# Point mutations in a minibinder against a Mycobacteriales DinB superfamily protein

Target, a DinB superfamily protein from Mycobacteriales: MAASEGQIAAFLQVATETLDTIEGVLDDCDDTTVNAVPGAPGVNSVFALVTHIGGALGYWGGSLLAGEDIPRDRSAEFHATGTVEQARALVSQLRTDLARWVPVAAIGIRNPDAKGTTRRDSAAATPEWVLTHMLRELTQHTGHLEVCRDLVARRAD

Starting binder: SDDDDDDDDAFDFNYEDYTADELETILDAAIAVGVYELAISLLKKMLDSSDSEEYRKLARKILKKLQ

Co-folded model of the target and the binder:
Amino acid sequence: MAASEGQIAAFLQVATETLDTIEGVLDDCDDTTVNAVPGAPGVNSVFALVTHIGGALGYWGGSLLAGEDIPRDRSAEFHATGTVEQARALVSQLRTDLARWVPVAAIGIRNPDAKGTTRRDSAAATPEWVLTHMLRELTQHTGHLEVCRDLVARRAD
Amino acid sequence: SDDDDDDDDAFDFNYEDYTADELETILDAAIAVGVYELAISLLKKMLDSSDSEEYRKLARKILKKLQ
Repeated sequence: MAASEGQIAAFLQVATETLDTIEGVLDDCDDTTVNAVPGAPGVNSVFALVTHIGGALGYWGGSLLAGEDIPRDRSAEFHATGTVEQARALVSQLRTDLARWVPVAAIGIRNPDAKGTTRRDSAAATPEWVLTHMLRELTQHTGHLEVCRDLVARRAD
Repeated sequence: SDDDDDDDDAFDFNYEDYTADELETILDAAIAVGVYELAISLLKKMLDSSDSEEYRKLARKILKKLQ
């Protein structure tokens, strides 16, 4: 089972637009606000969310889909801190990585037994489902980034 | 020496883990969707580094298509 060129193209278009949105959020941050936790239940800092996006897509796109051995420490992602420059580098790396990983879906799932998720259905996933789930992770957490940036800005006022 | 030129080496999978047919399918898909820079970087590595004539022939074939 393999993804079509159309599915791959659609994923990359929307992912690129979403990564551009993340860079826009980072333009509104500095090295303090990028790590600020807004205090709402379940809301992480911008830096932690970028790190988590990289970890999640590294598992689904890198390890499972493309068969690369991408190390992941999921719990550490939620405690990650750094500079705005480091966050931009993570986004730039993810952009390059997705362009490398996602075309592999044209031949199917390379490593259905990849470890690094708490989801039980990863072993039965289709390439189409994997691409859709990666986009869900990316866009959902980008929405969290936007909310976090806005909440942090309100506290600074 | 095996020093990099300026290639983006964030690409982590070994192209030798794929058959030539699989790699052709991947590279054709990448090119069709506009992922040219990384595809060209990979093709140059296959030409320079591969011990397999099959991979080198594939790389030359695809590079000719891009010209």

All structures and binding outcomes were computed predictions, not measurements.

## Trial 1: leucine 38 to arginine

The leucine 38 to arginine variant of the binder lost predicted affinity relative to the starting design, which served as the template. The mutation put a positive charge in place of a hydrophobic side chain in helix 2. Neither binder could be placed reliably on the target, so no contact explained the loss.

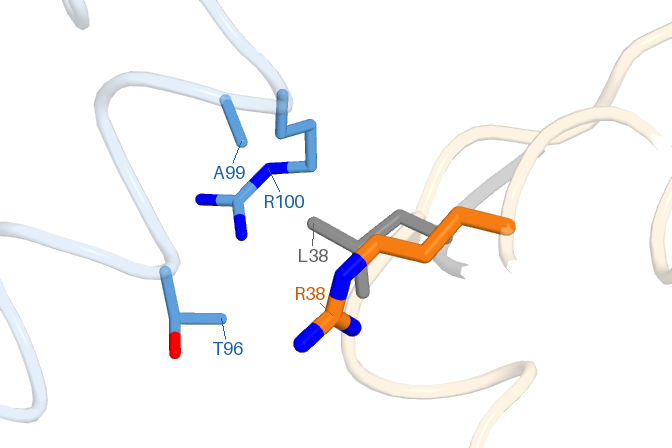
Leucine 38 to arginine near target Thr96, Ala99 and Arg100, with the old side chain gray, the new one orange and target residues blue. These views use one predicted model apiece and draw its polar contacts as dashes; the text counts only contacts that most of the models share.

## Trial 2: alanine 10 to glutamine

According to the prediction, the alanine 10 to glutamine variant bound about as well as the template, which was retained. The binding mode remained uncertain, with either a methyl group or a longer, neutral amide at this loop position.

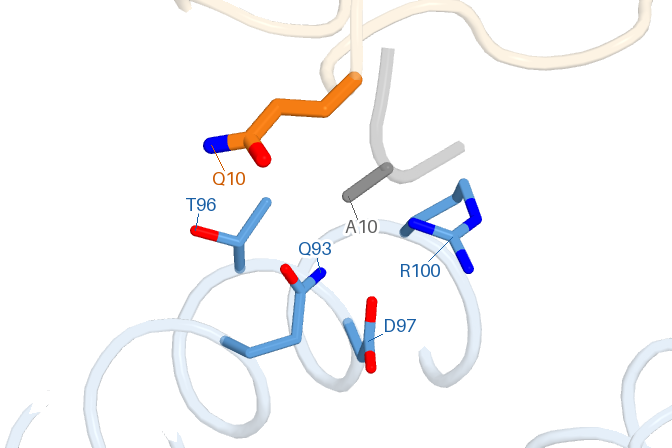
Alanine 10 to glutamine, with target Gln93, Thr96, Asp97 and Arg100.

## Trial 3: aspartate 28 to serine

Aspartate 28 to serine was computed to be roughly equivalent to the template and was not adopted. Removing this negative charge from helix 1 left the complex as poorly defined as before.

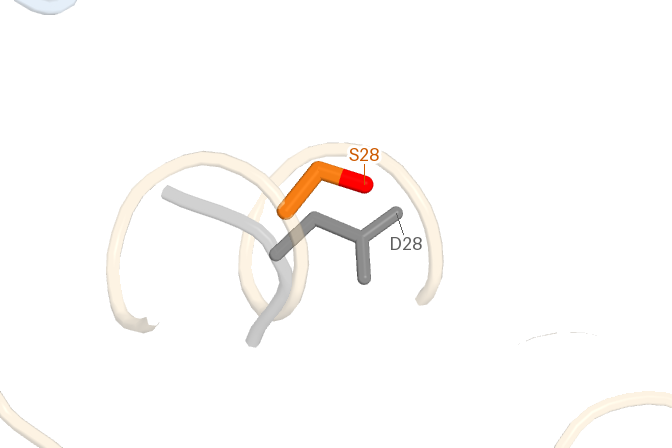
Aspartate 28 to serine, with no target residue close enough to draw.

## Trial 4: glutamate 22 to arginine

Glutamate 22 to arginine loosened the binder's predicted hold on the target and was discarded. It reversed a charge in helix 1, but without a dependable complex for either sequence, the loss could not be traced to a particular pairing.

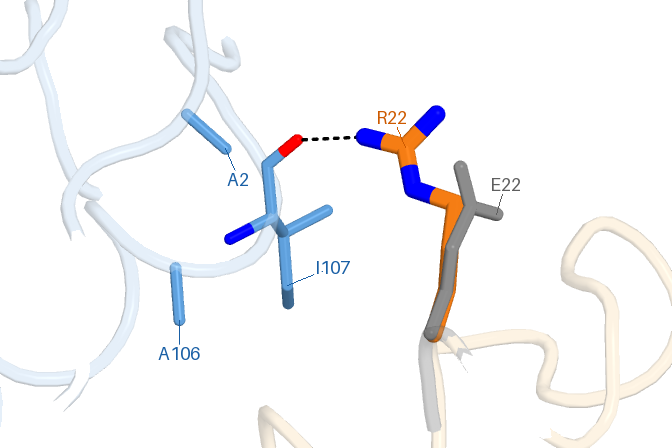
Glutamate 22 to arginine, with the old binder laid onto the new pose, near target Ala2, Ala106 and Ile107.

## Trial 5: alanine 29 to glycine

Alanine 29 to glycine was expected to weaken binding, and the template stayed. Contacts were unresolved before and after. Glycine removes a methyl group and tends to destabilize helices, and either effect may have mattered at this site in helix 1.

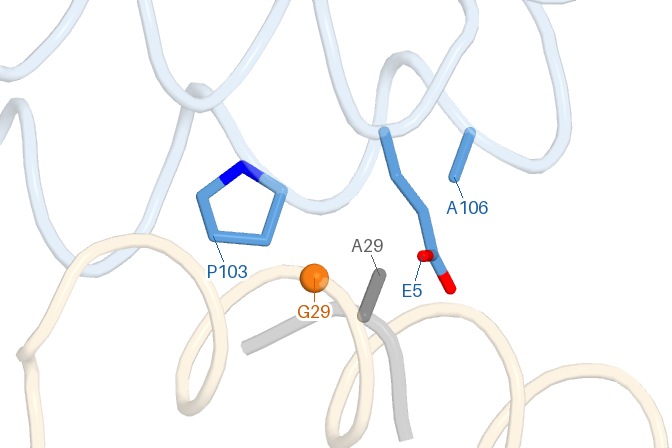
Alanine 29 to glycine, with target Glu5, Pro103 and Ala106.

## Trial 6: isoleucine 26 to threonine

Given isoleucine 26 to threonine, the model expected essentially unaltered binding, so the mutation was not kept. Whereas the template had no settled orientation, Thr26 in helix 1 rested against target Pro103 and Val104. Threonine retains isoleucine's branched shape and a methyl group, which may have suited these nonpolar neighbors well enough.

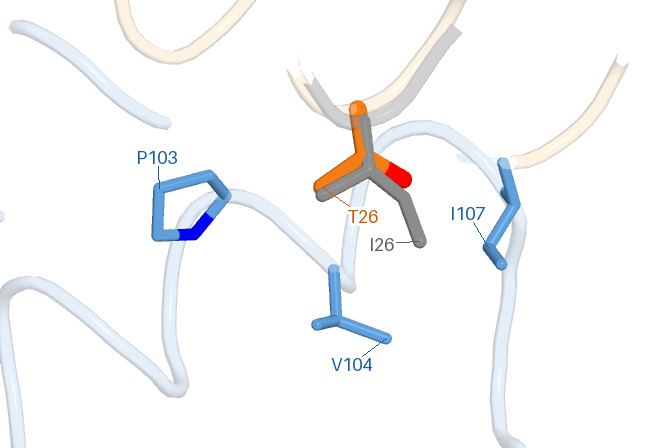
Isoleucine 26 to threonine, with target Pro103, Val104 and Ile107.

## Trial 7: alanine 30 to isoleucine

The alanine 30 to isoleucine variant kept about the same predicted affinity and did not replace the template. Extra hydrophobic bulk at this position in helix 1 did not resolve how the binder sat on the target.

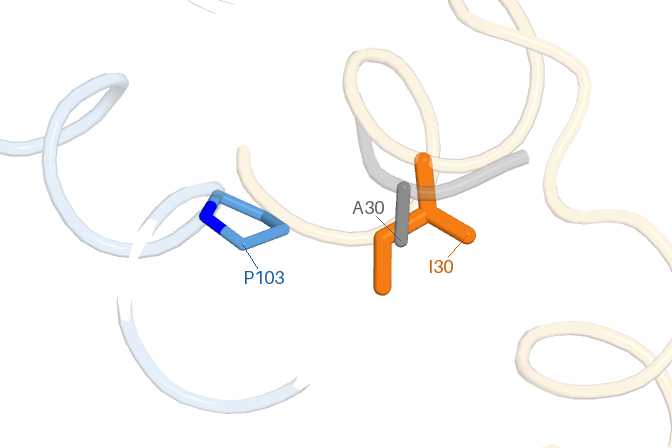
Alanine 30 to isoleucine, with target Pro103.

## Trial 8: isoleucine 26 to lysine

According to the prediction, the isoleucine 26 to lysine variant bound worse than the template, and it was dropped. Neither had a trustworthy placement. Since threonine had been tolerated here beside nonpolar target residues, the long, charged lysine may have been a poor match for that surface.

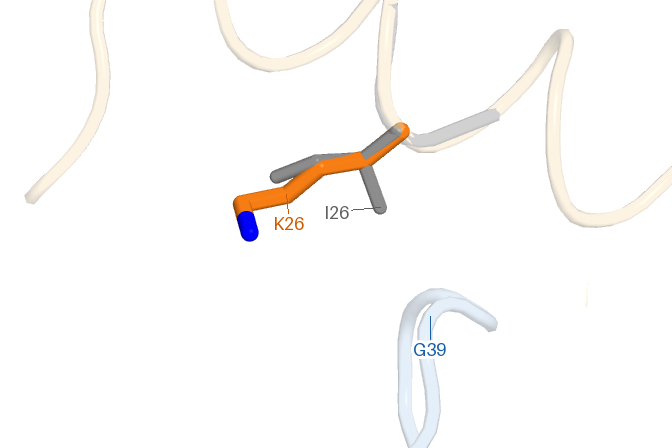
Isoleucine 26 to lysine, with the old binder laid onto the new pose, near target Gly39.

## Trial 9: aspartate 28 to asparagine

Aspartate 28 to asparagine came out level with the template in predicted binding and was not carried forward. The template's contacts were undefined, while Asn28 only grazed target Glu5. Together with the serine result, this suggested that the charge at position 28 mattered little.

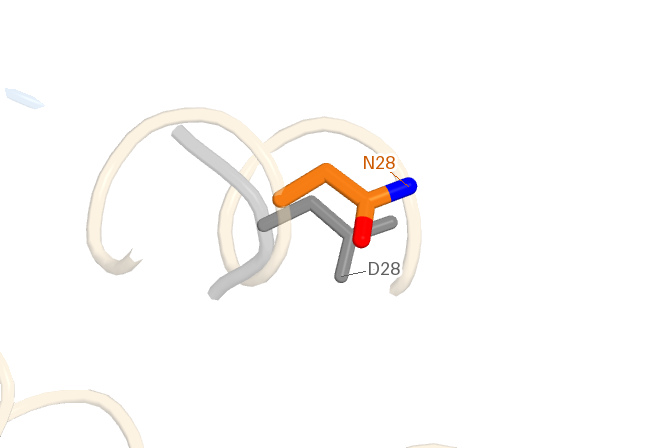
Aspartate 28 to asparagine, with no target residue close enough to draw.

## Trial 10: glutamate 22 to leucine

Glutamate 22 to leucine left the modelled hold on the target looser, and the template was retained. Neither complex was defined well enough to show why. With both a basic and a hydrophobic replacement unfavorable, the acidic group itself appeared useful.

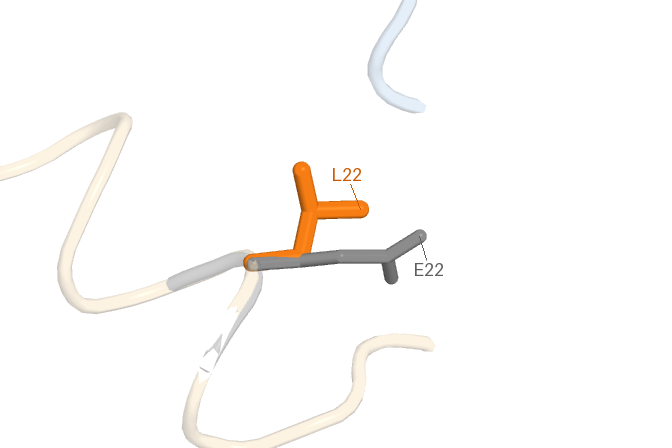
Glutamate 22 to leucine, with the old binder laid onto the new pose and no target residue close enough to draw.

## Trial 11: alanine 29 to valine

Alanine 29 to valine was expected to improve binding, and the variant became the template. The previously uncertain complex gave way to one in which Val29 lay against target Ile8 and Ala106. The order of glycine, alanine and valine suggested that added nonpolar volume here helped seat helix 1 on the target's helices.

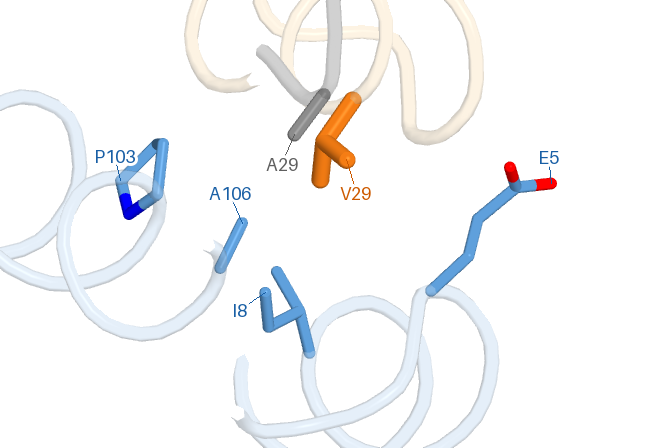
Alanine 29 to valine, with target Glu5, Ile8, Pro103 and Ala106.

## Trial 12: tyrosine 18 to aspartate

Given tyrosine 18 to aspartate, the model expected greatly diminished binding, and the Val29 template stayed. Tyr18, in a binder loop, had leaned on target Ile107 and Arg110, whereas the variant could no longer be positioned reliably. An aromatic ring can cover both a branched hydrocarbon and the flat face of an arginine. Aspartate probably lacked the necessary surface, despite a charge complementary to Arg110.

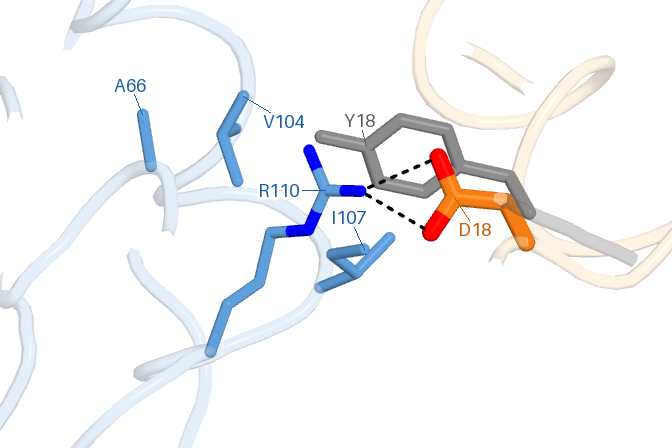
Tyrosine 18 to aspartate, with target Ala66, Val104, Ile107 and Arg110.

## Trial 13: asparagine 14 to proline

The asparagine 14 to proline variant gained predicted affinity and became the template, retaining Val29. Asn14 had made no consistent contact, and Pro14 merely brushed target Glu68. Elsewhere, binder Phe11 gained contact with target Ala99 and binder Phe13 with target Val104, while binder Tyr18 formed a hydrogen bond to the backbone of target Ala66. Proline restricts backbone motion and may have held this loop in a shape that presented its aromatic residues.

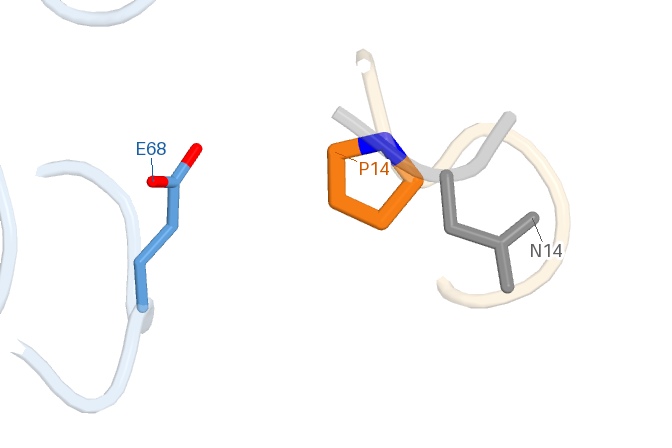
Asparagine 14 to proline, with target Glu68.

## Trial 14: valine 33 to glutamine

According to the prediction, the valine 33 to glutamine variant bound far worse than the template, and it was rejected. Val33 in helix 1 had nestled against target Ile8 and Ala9, but with glutamine the binder lost its defined placement. A flexible polar amide was probably ill suited to this nonpolar patch, which offered no side-chain hydrogen-bond partner.

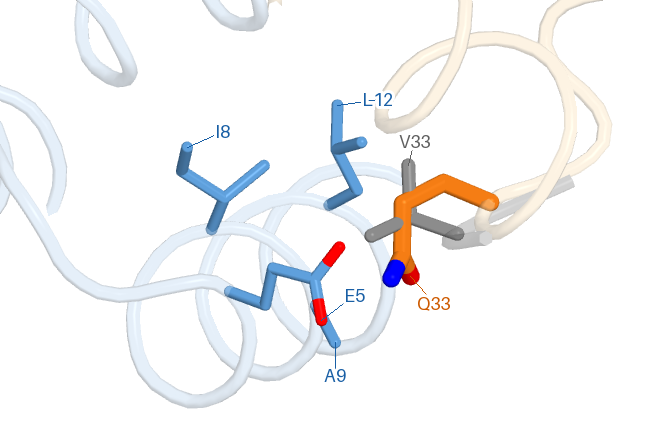
Valine 33 to glutamine, with target Glu5, Ile8, Ala9 and Leu12.

## Trial 15: alanine 10 to lysine

Alanine 10 to lysine was computed to be better than the template and joined Pro14 and Val29. Both side chains touched target Thr96 only lightly. Binder Leu38 gained contact with target Arg100, while binder Phe11 lost its contact with target Ala99, an exchange that did not clearly explain the gain. Glutamine had made no difference here, albeit on an earlier template, so lysine's charge may have helped, perhaps by offsetting the binder's acidic N terminus.

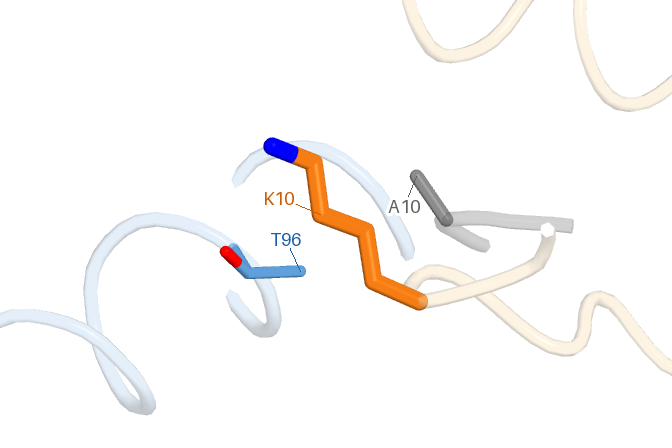
Alanine 10 to lysine, with target Thr96.

## Trial 16: valine 35 to leucine

Valine 35 to leucine tightened the predicted hold on the target and was added to the template. Val35, in the loop between the binder's helices, had reached only target Ala99, whereas Leu35 also met Leu12 and Pro103. Binder Phe11 regained target Ala99, and binder Val33 gained contact with target Leu12. The longer side chain probably filled the nonpolar space between two target helices more completely.

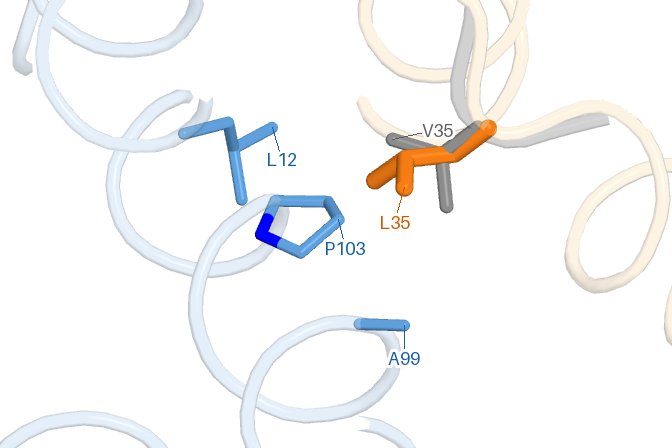
Valine 35 to leucine, with target Leu12, Ala99 and Pro103.

## The final design

The best design carried Lys10, Pro14, Val29 and Leu35. Its predicted binding was far better than that of the starting design, and its interface was modelled with confidence.

Final binder: SDDDDDDDDKFDFPYEDYTADELETILDVAIAVGLYELAISLLKKMLDSSDSEEYRKLARKILKKLQ

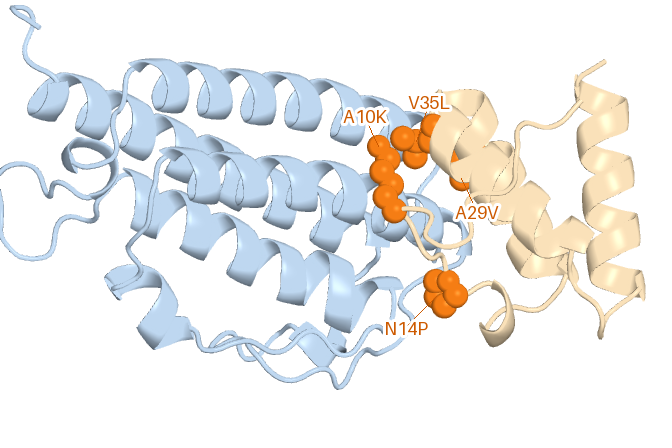
The whole final complex, with the target pale blue, the binder pale orange and the side chains that differ from the start as orange spheres.

## What the target wants from a binder

The predictions favored nonpolar side chains covering two helical stretches of the target, Glu5 to Leu12 and Thr96 to Ile107. In the final complex, binder Val29 met Glu5, Pro103 and Ala106; Val33 met Ile8, Ala9 and Leu12; and Leu35 spanned Leu12, Ala99 and Pro103. Binder Ile26 lay against Val104 and Ile107, although threonine had been tolerated there on the starting template.

An aromatic residue was favored at binder position 18, where tyrosine covered target Val104, Ile107 and Arg110. An acid was favored at position 22, where glutamate formed a salt bridge with Arg110 that plausibly explained the earlier losses. Binder Phe11 contacted target Thr96 and Ala99, and binder Phe13 contacted Arg100 and Val104, though neither phenylalanine was mutated. Pro14 appeared to support this loop indirectly, and Lys10 ended up against target Thr96.

The predictions most strongly disfavored replacing Tyr18 with aspartate or Val33 with glutamine. They also argued against glycine at 29, lysine at 26, arginine or leucine at 22, and arginine at 38, where it might be repelled by target Arg100, the final neighbor of binder Leu38. The mutations tried at positions 28 and 30 offered no predicted benefit.